Target sequence, phenazine biosynthesis protein PhzA1 from Pseudomonas aeruginosa: MNGQRYRETPLDIERLRRLNRATVERYMAMKGAERLQRHSLFVEDGCAGNWTTESGEPLVFRGHESLRRLAEWLERCFPDWEWHNVRIFETEDPNHFWVECDGRGKALVPGYPQGYCENHYIHSFELENGRIKRNREFMNPIQKLRALGIAVPQIKRDGIPT

Starting minibinder sequence, 82 residues: SMLAQLKEMRKEVDALAADDDPEGQHIRKIIDGQMKFLRELDAQDDSEDSLENKEFTYKILLQFKQDFKRSTQNFLARLRAQ

The predicted pose of the binder on its target:
């Protein structure tokens, strides 16, 4: 076979990257009631979740219905939540982005004391044609526990050799 | 169940912590608040949407309950050592 198969040009790759980046930017900019439409940014079987849980097992929500319920729960329990200091990093893959940001807001989780959560986040986004396939959140779960009034074990340093 | 675990935790706290122990009072408030919310959640009708909402809510609350249970057990262990 002497011919070449051509799939995508450098211009096609950059168009895809810009399309995907616009979706990531919109995701990070949604706040308040806007979050109730967040699921529309995902492919139909797309998922989002937290990869830094206390158990070590990811908490994952898949599909538009589950993602819609998650957004409703977050809007109710973290009504003034906002992302701050958002920095979006492109990769060699036009379908993969990383985001560094800070998050803060009131914590109104049912049955727990009202609190305020401040934390540092890394988000991963994998996309397909301008829609999110998978969003992964990485953060310090201890800060969320403190915001809920859950006592956190004291870390002892005197037992660690140098 | 989550309600059953919370009821058992409440009994243990009541058996070991004095009524005026501030940490015990704090833990009791959280247990009671969670039980109240779960009873209200369970009292929702059995429509398909309500059942999906209950399942979702239990999934997301389970992680907090596990951490809270561990924190409470550490408190109770300190009291048993006195």
């Amino acid at each position: 076979m002497n011919g070449q198969r051509y799939r995508e040009t450098p211009l096609d790759i950059e168009r895809l990257r810009r399309l995907n980046r616009a979706t990531v930017e919109r995701y990070m900019a949604m706040k308040g009631a806007e979050r109730l439409q967040r699921h529309s940014l995902f492919v139909e079987d797309g998922c989002a979740g937290n990869w830094t849980t206390e158990s070590g097992e990811p908490l994952v929500f898949r599909g538009h219905e589950s993602l819609r319920r998650l957004a409703e729960w977050l809007e109710r329990c973290f009504p003034d939540w906002e992302w701050h200091n958002v920095r979006i990093f492109e990769t060699e893959d036009p379908n993969h982005f990383w985001v560094e940001c800070d998050g803060r807001g009131k914590a109104l989780v049912p049955g727990y004391p009202q609190g305020y959560c401040e934390n540092h986040y890394i988000h991963s986004f994998e996309l397909e044609n301008g829609r999110i396939k998978r969003n992964r959140e990485f953060m310090n779960p201890i800060q969320k526990l403190r915001a809920l009034g859950i006592a956190v074990p004291q870390i002892k340093r005197d037992g660690i050799p140098t | 169940s989550m309600l059953a675990q919370l009821k058992e935790m409440r009994k243990e706290v009541d058996a070991l912590a004095a009524d005026d122990d501030p940490e015990g009072q704090h833990i009791r408030k959280i247990i009671d608040g969670q039980m109240k919310f779960l009873r209200e959640l369970d009292a929702q009708d059995d429509s398909e949407d309500s059942l999906e909402n209950k399942e979702f809510t239990y999934k997301i609350l389970l992680q907090f309950k596990q951490d809270f249970k561990r924190s409470t057990q550490n408190f109770l262990a300190r009291l048993r050592a006195q």

The site on the target comprised a hydrophobic surface (Phe61, Leu70, Trp73, Leu145 and Leu148), the loops Val109–Pro113 and Gly149–Pro153, and charged residues including Glu54, Glu65 and Arg69. The binder engaged it through helices 2 and 3. All structures and binding effects described here were computed rather than measured. Every mutation was made in the binder, on the best design so far.

## Variant 1

Ile60Phe enlarged a helix 3 residue that lay against target Phe61 and Trp73. After this mutation, the binder was predicted to bind about as before. The ring left target Phe61 and met Leu70, Trp73, Leu74 and Cys77, while binder Asp49 lost its salt bridge. Gains and losses may have cancelled, and Ile60 was retained.

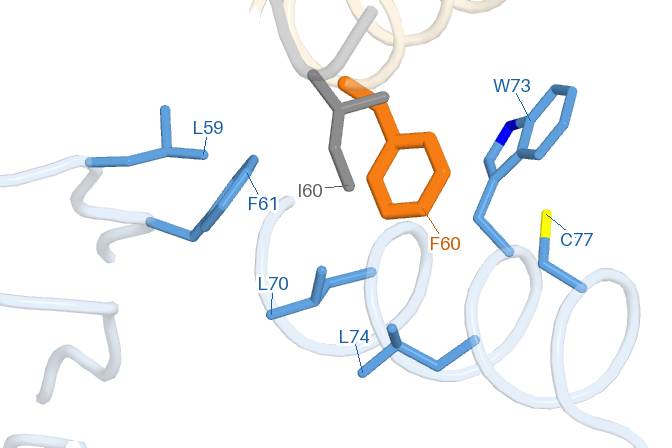
Ile60Phe (old side chain gray, new orange) with target Leu59, Phe61, Leu70, Trp73, Leu74 and Cys77 (blue). In every panel, a dashed line is a polar contact in that particular model; some don't hold up in repeat predictions, and the text doesn't count them.

## Variant 2

Asp49Trp replaced a helix 3 carboxylate paired with target Arg69. Following this mutation, the binder was expected to bind far more weakly, and Asp49 was retained. The tryptophan rested on target Arg76, and binder Glu52 also lost its salt bridge to target Arg69. Depriving that arginine of both acidic partners was a plausible cause.

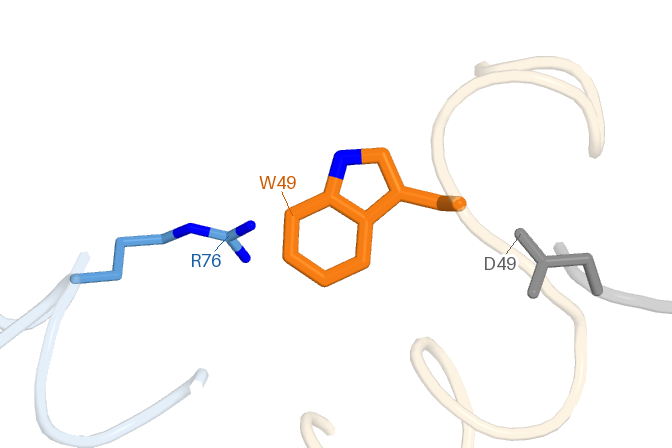
Asp49Trp with target Arg76, the earlier binder superposed on the new pose.

## Variant 3

Asp49Tyr, Phe68Met and Ser71Thr altered helix 3 residues that had, respectively, paired with target Arg69, contacted Tyr112 and Ile150, and hydrogen-bonded to the Ala151 backbone. Modeling suggested much looser binding than for the best design so far, and the set was dropped. The binder could not be placed reliably, so contacts offered no explanation.

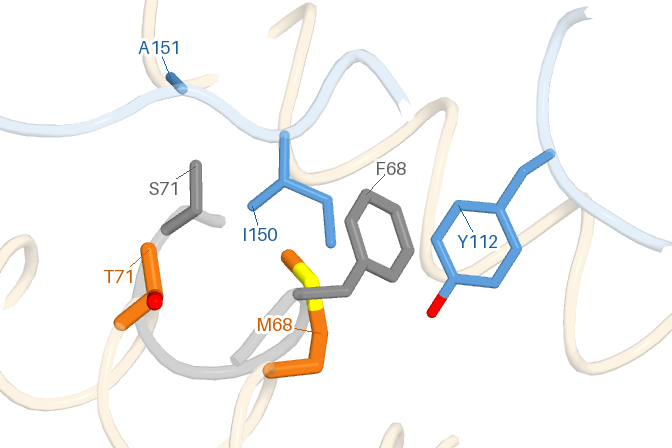
Ser71Thr and Phe68Met with target Tyr112, Ile150 and Ala151.

## Variant 4

Ile30Tyr in helix 2 was combined with Phe68Trp and Asn74Leu in helix 3. Ile30 had touched target Tyr112 and Pro113, Phe68 had touched target Tyr112 and Ile150, and Asn74 had grazed target Pro153. Predicted binding fell sharply, and none was kept. No dependable pose emerged, though two larger rings might have crowded target Tyr112.

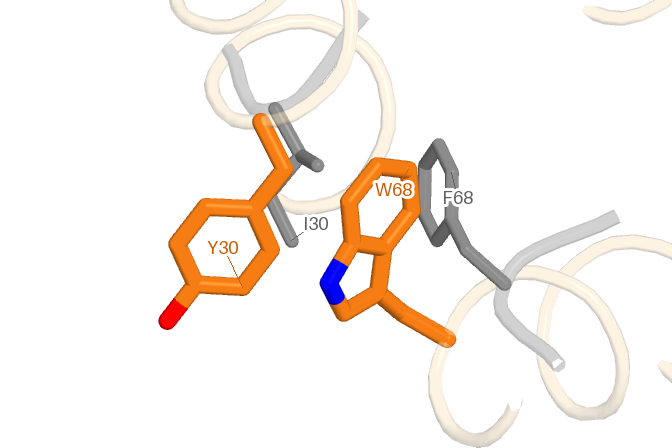
Ile30Tyr and Phe68Trp, the earlier binder superposed on the new pose.

## Variant 5

Asn53Asp, Ile60Met and Ser71Leu changed helix 3 residues that had, respectively, grazed target Arg69, contacted Phe61 and Trp73, and hydrogen-bonded to the Ala151 backbone. After these mutations, predicted binding was looser, and they were discarded. Asp53 paired with target Arg69 but sat near Glu72, Met60 kept the same partners, and Leu71 made only glancing contact. Charge repulsion and the hydrogen bonds lost at binder positions 71 and 59 may have outweighed the new salt bridge.

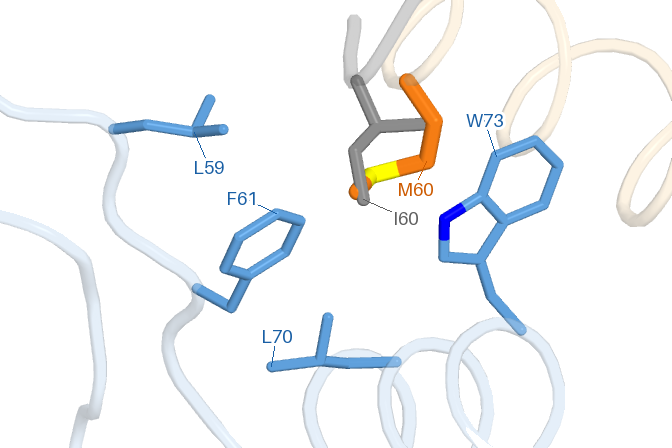
Ile60Met with target Leu59, Phe61, Leu70 and Trp73.

## Variant 6

Lys65Phe replaced a helix 3 lysine in marginal contact with target Tyr112. Following this mutation, the binder was predicted to bind more strongly, and Phe65 was carried forward. The ring also only brushed that tyrosine, so contacts did not explain the gain. An uncharged side chain may have better suited the edge of a hydrophobic interface.

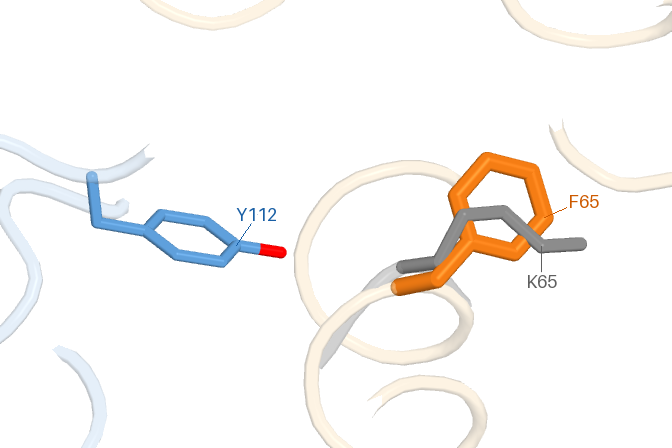
Lys65Phe with target Tyr112.

## Variant 7

Phe56Leu, Gln63Thr and Asp67Lys lay along helix 3. Phe56 had covered target Phe61, Arg69, Leu70 and Trp73; Gln63 had touched target Leu59; and Asp67 had adjoined target Glu54 and Leu145. The modeled complex suggested essentially unchanged binding, and the set was not adopted. Leu56 and Lys67 kept their predecessors' partners, while Thr63 made only light contact. Relief of repulsion from target Glu54 may have been offset by lost hydrogen bonds to target Tyr112.

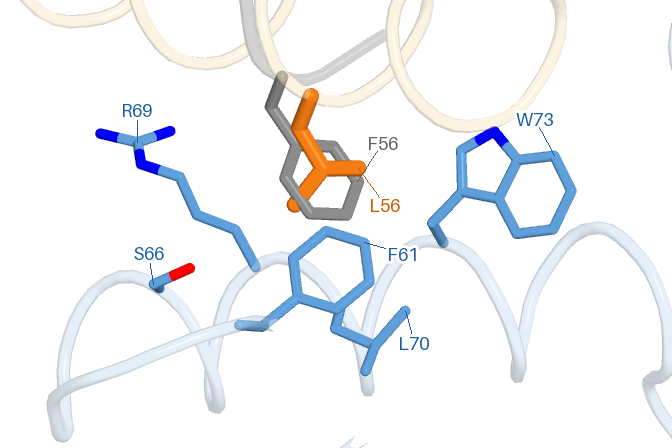
Phe56Leu with target Phe61, Ser66, Arg69, Leu70 and Trp73.

## Variant 8

Ile30Tyr and Ile60Phe replaced isoleucines that had rested on the target, the first on Tyr112 and Pro113, the second on Phe61 and Trp73. Computed binding went down, and both isoleucines stayed. Tyr30 added hydrogen bonds to the target backbone at Leu148 and Gly149, but binder His26 lost its own bond to Gly149. Phe60 sat as in variant 1, where it was neutral, so the tyrosine or the combination was probably responsible.

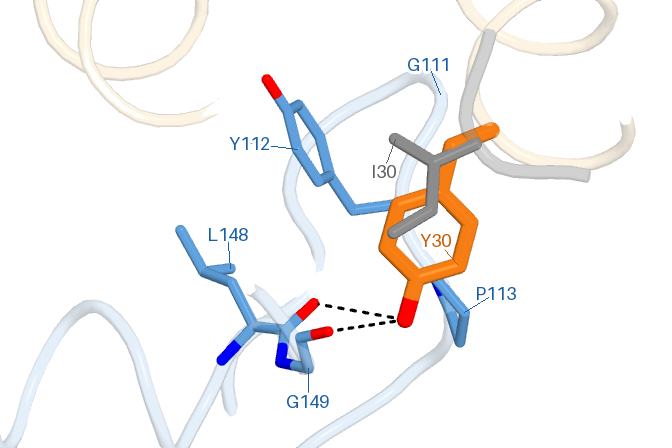
Ile30Tyr with target Gly111, Tyr112, Pro113, Leu148 and Gly149.

## Variant 9

Phe37Gly removed a helix 2 ring lying on target Pro110, and Asp67Leu replaced the acid beside target Glu54 and Leu145. After these mutations, the binder was expected to bind far more loosely, and neither was kept. Gly37 had no stable contact, and Leu67 touched only target Leu145. Glycine could have cost both packing and helix stability, although its effect was not isolated.

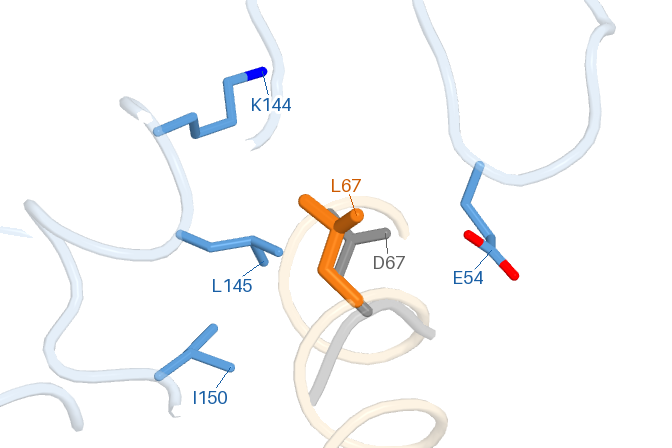
Asp67Leu with target Glu54, Lys144, Leu145 and Ile150.

## Variant 10

Lys59Arg, Asp67Arg and Phe68Ile were combined in helix 3. Lys59 had engaged the target strand Leu59–Phe61, Asp67 had adjoined target Glu54 and Leu145, and Phe68 had touched target Ile150. Following these mutations, modeled binding was much weaker, and the set was dropped. Arg59 preserved the strand contacts, Arg67 added contacts including a salt bridge to target Glu54, and Ile68 met target Tyr112 instead of Ile150. Helix 2 lost contacts with target Gly111–Pro113, which may have outweighed the additions.

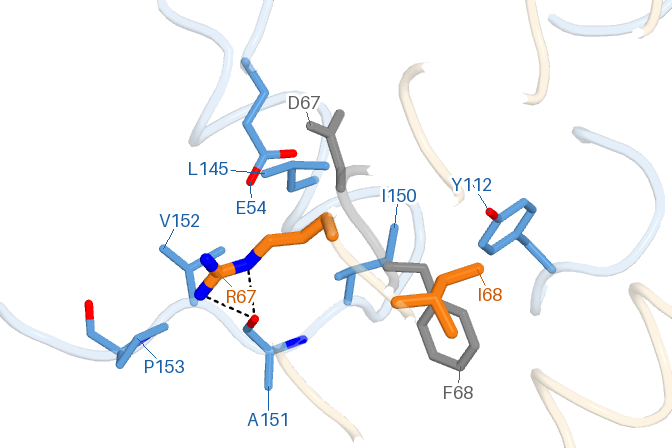
Asp67Arg and Phe68Ile with target Glu54, Tyr112, Leu145 and Ile150–Pro153.

## Variant 11

Gln34Phe changed a helix 2 residue that touched target Gly111 and hydrogen-bonded to Tyr112, and Phe64Tyr a helix 3 ring seated among target Val109, Tyr112, Lys144 and Leu148. The modeled complex suggested far looser binding, and neither was kept. Phe34 touched only target Tyr112, without the hydrogen bond, and Tyr64 lost target Lys144. A hydroxyl in this largely nonpolar pocket, or bulk at position 34, may have been costly.

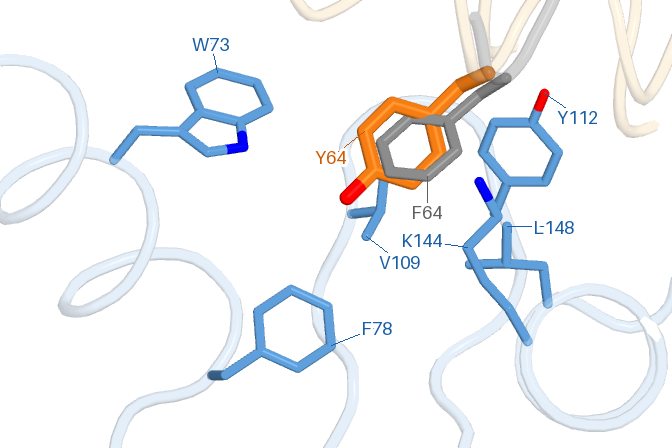
Phe64Tyr with target Trp73, Phe78, Val109, Tyr112, Lys144 and Leu148.

## Variant 12

Gln34Leu, Asp49Glu and Asp67Ala altered residues that had, respectively, engaged target Gly111 and Tyr112, paired with Arg69, and adjoined Glu54 and Leu145. Predicted binding went up, and all three were carried forward. Leu34 kept the packing without the hydrogen bond, Glu49 kept the salt bridge despite nearby target Glu65, and Ala67 kept both neighbors. Ending the repulsion from target Glu54 and placing leucine against the loop were plausible but inseparable contributions.

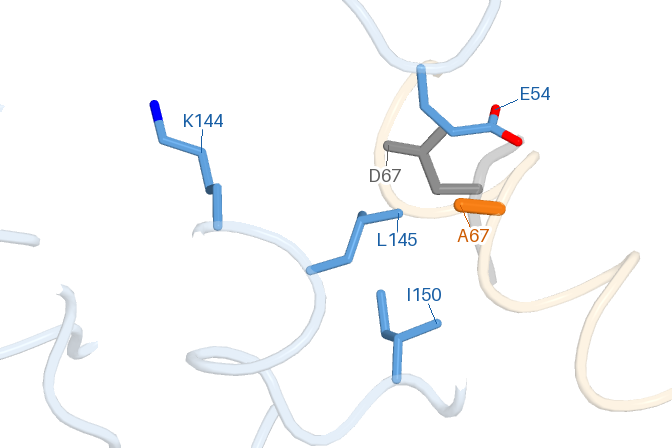
Asp67Ala with target Glu54, Lys144, Leu145 and Ile150.

## Variant 13

Glu49Asp and Asn53Phe changed a salt-bridge partner and a loose neighbor of target Arg69, while Phe64Tyr changed the ring among target Val109, Tyr112, Lys144 and Leu148. After these mutations, the binder was predicted to bind more loosely, and none was retained. Asp49 and Tyr64 kept those partners, Phe53 scarcely reached the target, and binder Arg70 lost its salt bridge to target Glu54. As in variant 11, burying a hydroxyl was a possible cause.

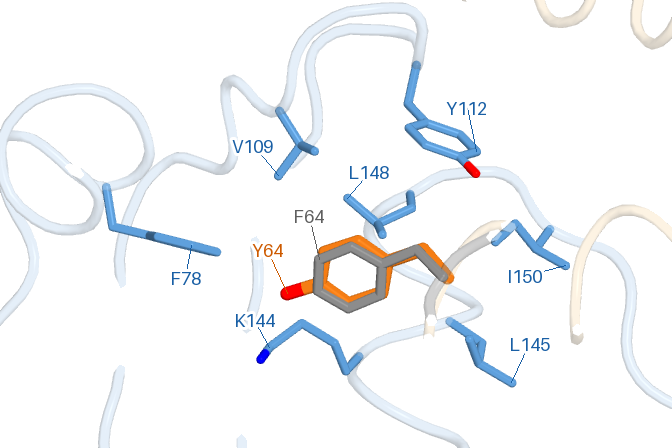
Phe64Tyr with target Phe78, Val109, Tyr112, Lys144, Leu145, Leu148 and Ile150.

## Variant 14

His26Leu replaced a helix 2 residue hydrogen-bonded to the target Gly149 backbone, and Gln66Ser a helix 3 residue with no lasting target contact. Following these mutations, the binder was expected to bind about as strongly as before, and neither was adopted. Leu26 skimmed target Pro113 and Gly149, and Ser66 remained free, suggesting that the hydrogen bond contributed little.

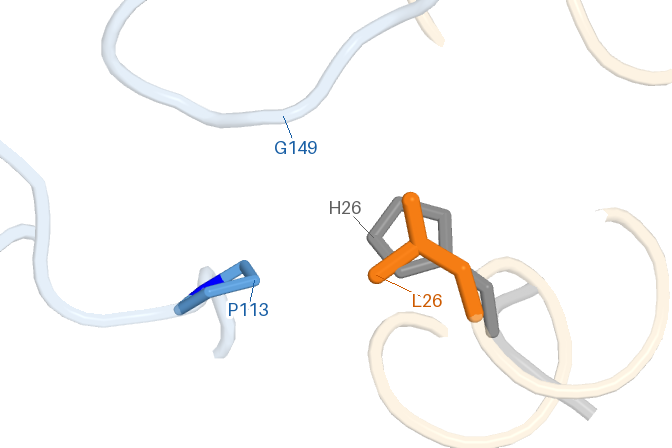
His26Leu with target Pro113 and Gly149.

## Variant 15

His26Gln and Asn53Tyr replaced the histidine bonded to target Gly149 and the asparagine grazing target Arg69. The modeled complex suggested looser binding, and both were dropped. Gln26 preserved the hydrogen bond but not the packing, Tyr53 leaned on target Arg76, and binder Glu49 switched from target Arg69 to Arg76. That rearrangement may have been unfavorable.

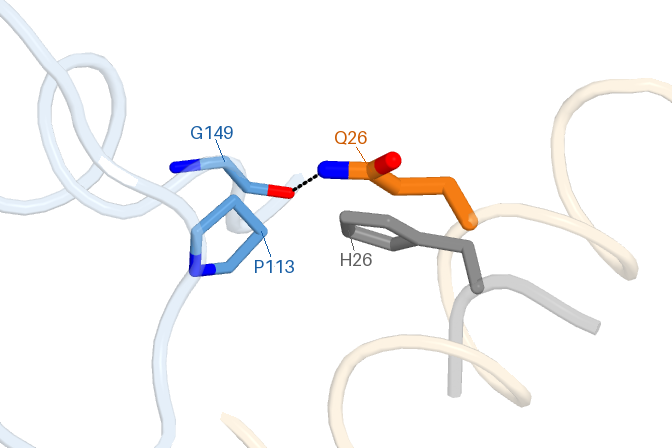
His26Gln with target Pro113 and Gly149.

## Variant 16

In helix 3, Glu52Ala removed an acid that paired with target Arg69 but lay near Glu65, and Leu61Met changed a residue touching target Trp73. Computed binding rose slightly, and both were carried forward. Ala52 hardly reached target Arg69, and Met61 settled against target Val109. With binder Glu49 still paired to the arginine, shedding a repulsion may have been worth the lost salt bridge.

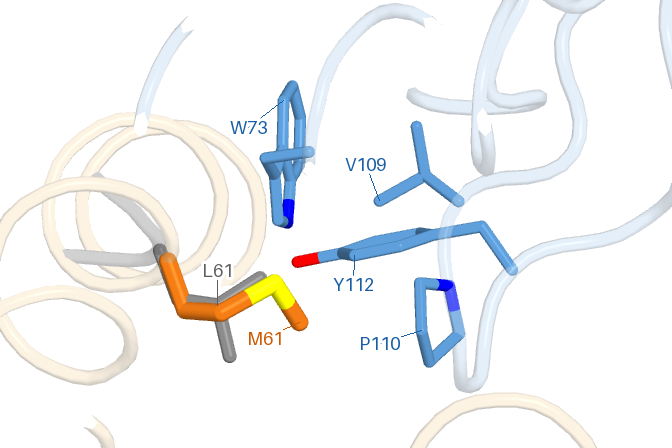
Leu61Met with target Trp73, Val109, Pro110 and Tyr112.

## Variant 17

Met61Leu reverted the residue lying against target Val109. After this mutation, predicted binding was about as before, and Met61 stayed. Leu61 only brushed that valine, so the contact appeared dispensable, and the small gain in variant 16 may have owed more to Glu52Ala.

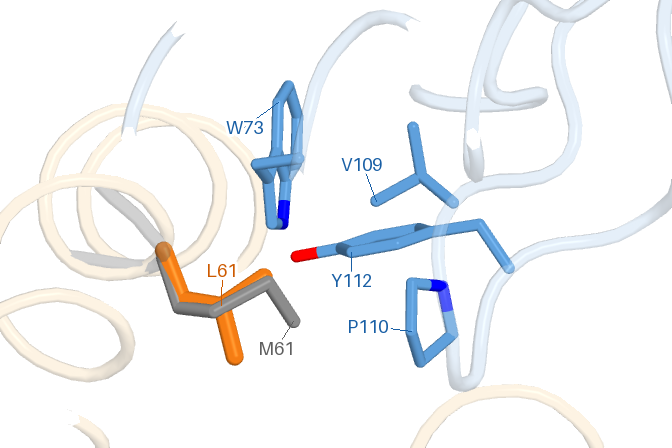
Met61Leu with target Trp73, Val109, Pro110 and Tyr112.

## Variant 18

Phe64Met, Ala67Asn and Asn74Tyr changed residues that had, respectively, filled the target pocket of Trp73, Val109, Tyr112, Lys144 and Leu148, adjoined Glu54 and Leu145, and grazed Pro153. Following these mutations, modeled binding was about as strong as before, and the set was not adopted. Met64 and Asn67 kept the same partners. Closer contact between Tyr74 and target Pro153 may have balanced losses such as the salt bridge of binder Arg70.

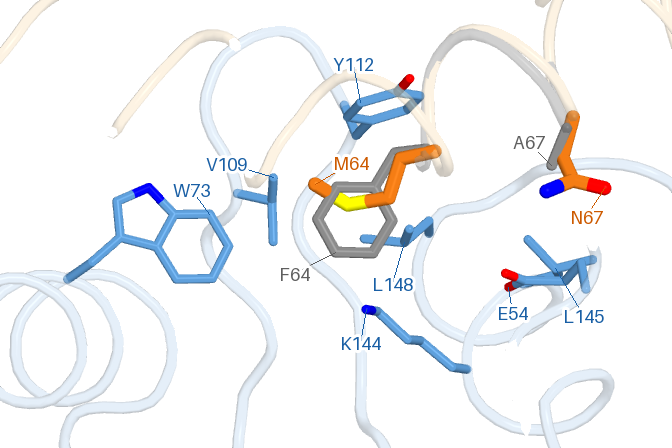
Phe64Met and Ala67Asn with target Glu54, Trp73, Val109, Tyr112, Lys144, Leu145 and Leu148.

## Final design and target preferences

The best design overall was variant 16, which carried Gln34Leu, Asp49Glu, Glu52Ala, Leu61Met, Lys65Phe and Asp67Ala. Its interface was modeled with confidence, and its predicted binding was far better than that of the starting design.

Final sequence: SMLAQLKEMRKEVDALAADDDPEGQHIRKIIDGLMKFLRELDAQDDSEESLANKEFTYKIMLQFFQAFKRSTQNFLARLRAQ

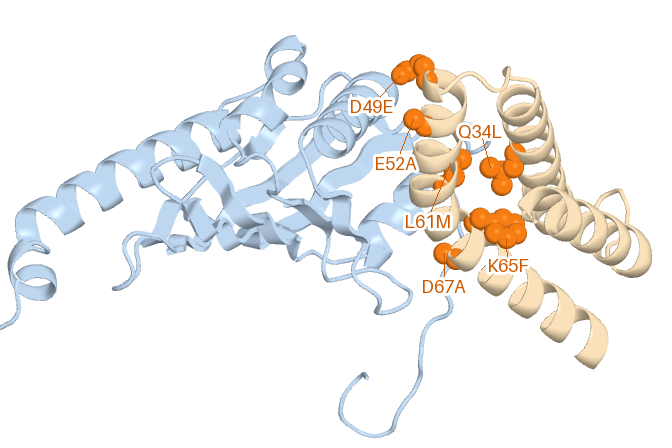
The final complex, with the target pale blue, the binder pale orange and side chains differing from the start as orange spheres.

The predictions favored a hydrophobic binder face, with Phe56 and Ile60 on target Phe61 and Trp73, Phe64 in the pocket beside target Tyr112, and Phe68 on target Tyr112 and Ile150. From helix 2, binder Ile30, Leu34 and Phe37 covered target Pro110–Pro113. Phenylalanine was preferred to lysine at binder position 65, the only gain shown by a lone mutation. Binder Phe60 was tolerated, as were Leu56 and Met64 within combinations.

Around this face, the predictions favored an acid at binder position 49 for target Arg69, and small neutral residues at 52 and 67 near target Glu65 and Glu54. Binder Lys59 and Ser71 supplied hydrogen bonds to the target backbone, and binder Arg70 paired with target Glu54. The predictions disfavored tryptophan at binder position 49. Less certainly, because they appeared only in combinations, they also disfavored tyrosine at 30 or 64, aromatic residues at 34 or 53, glycine at 37, and replacement of Phe68 or Ser71.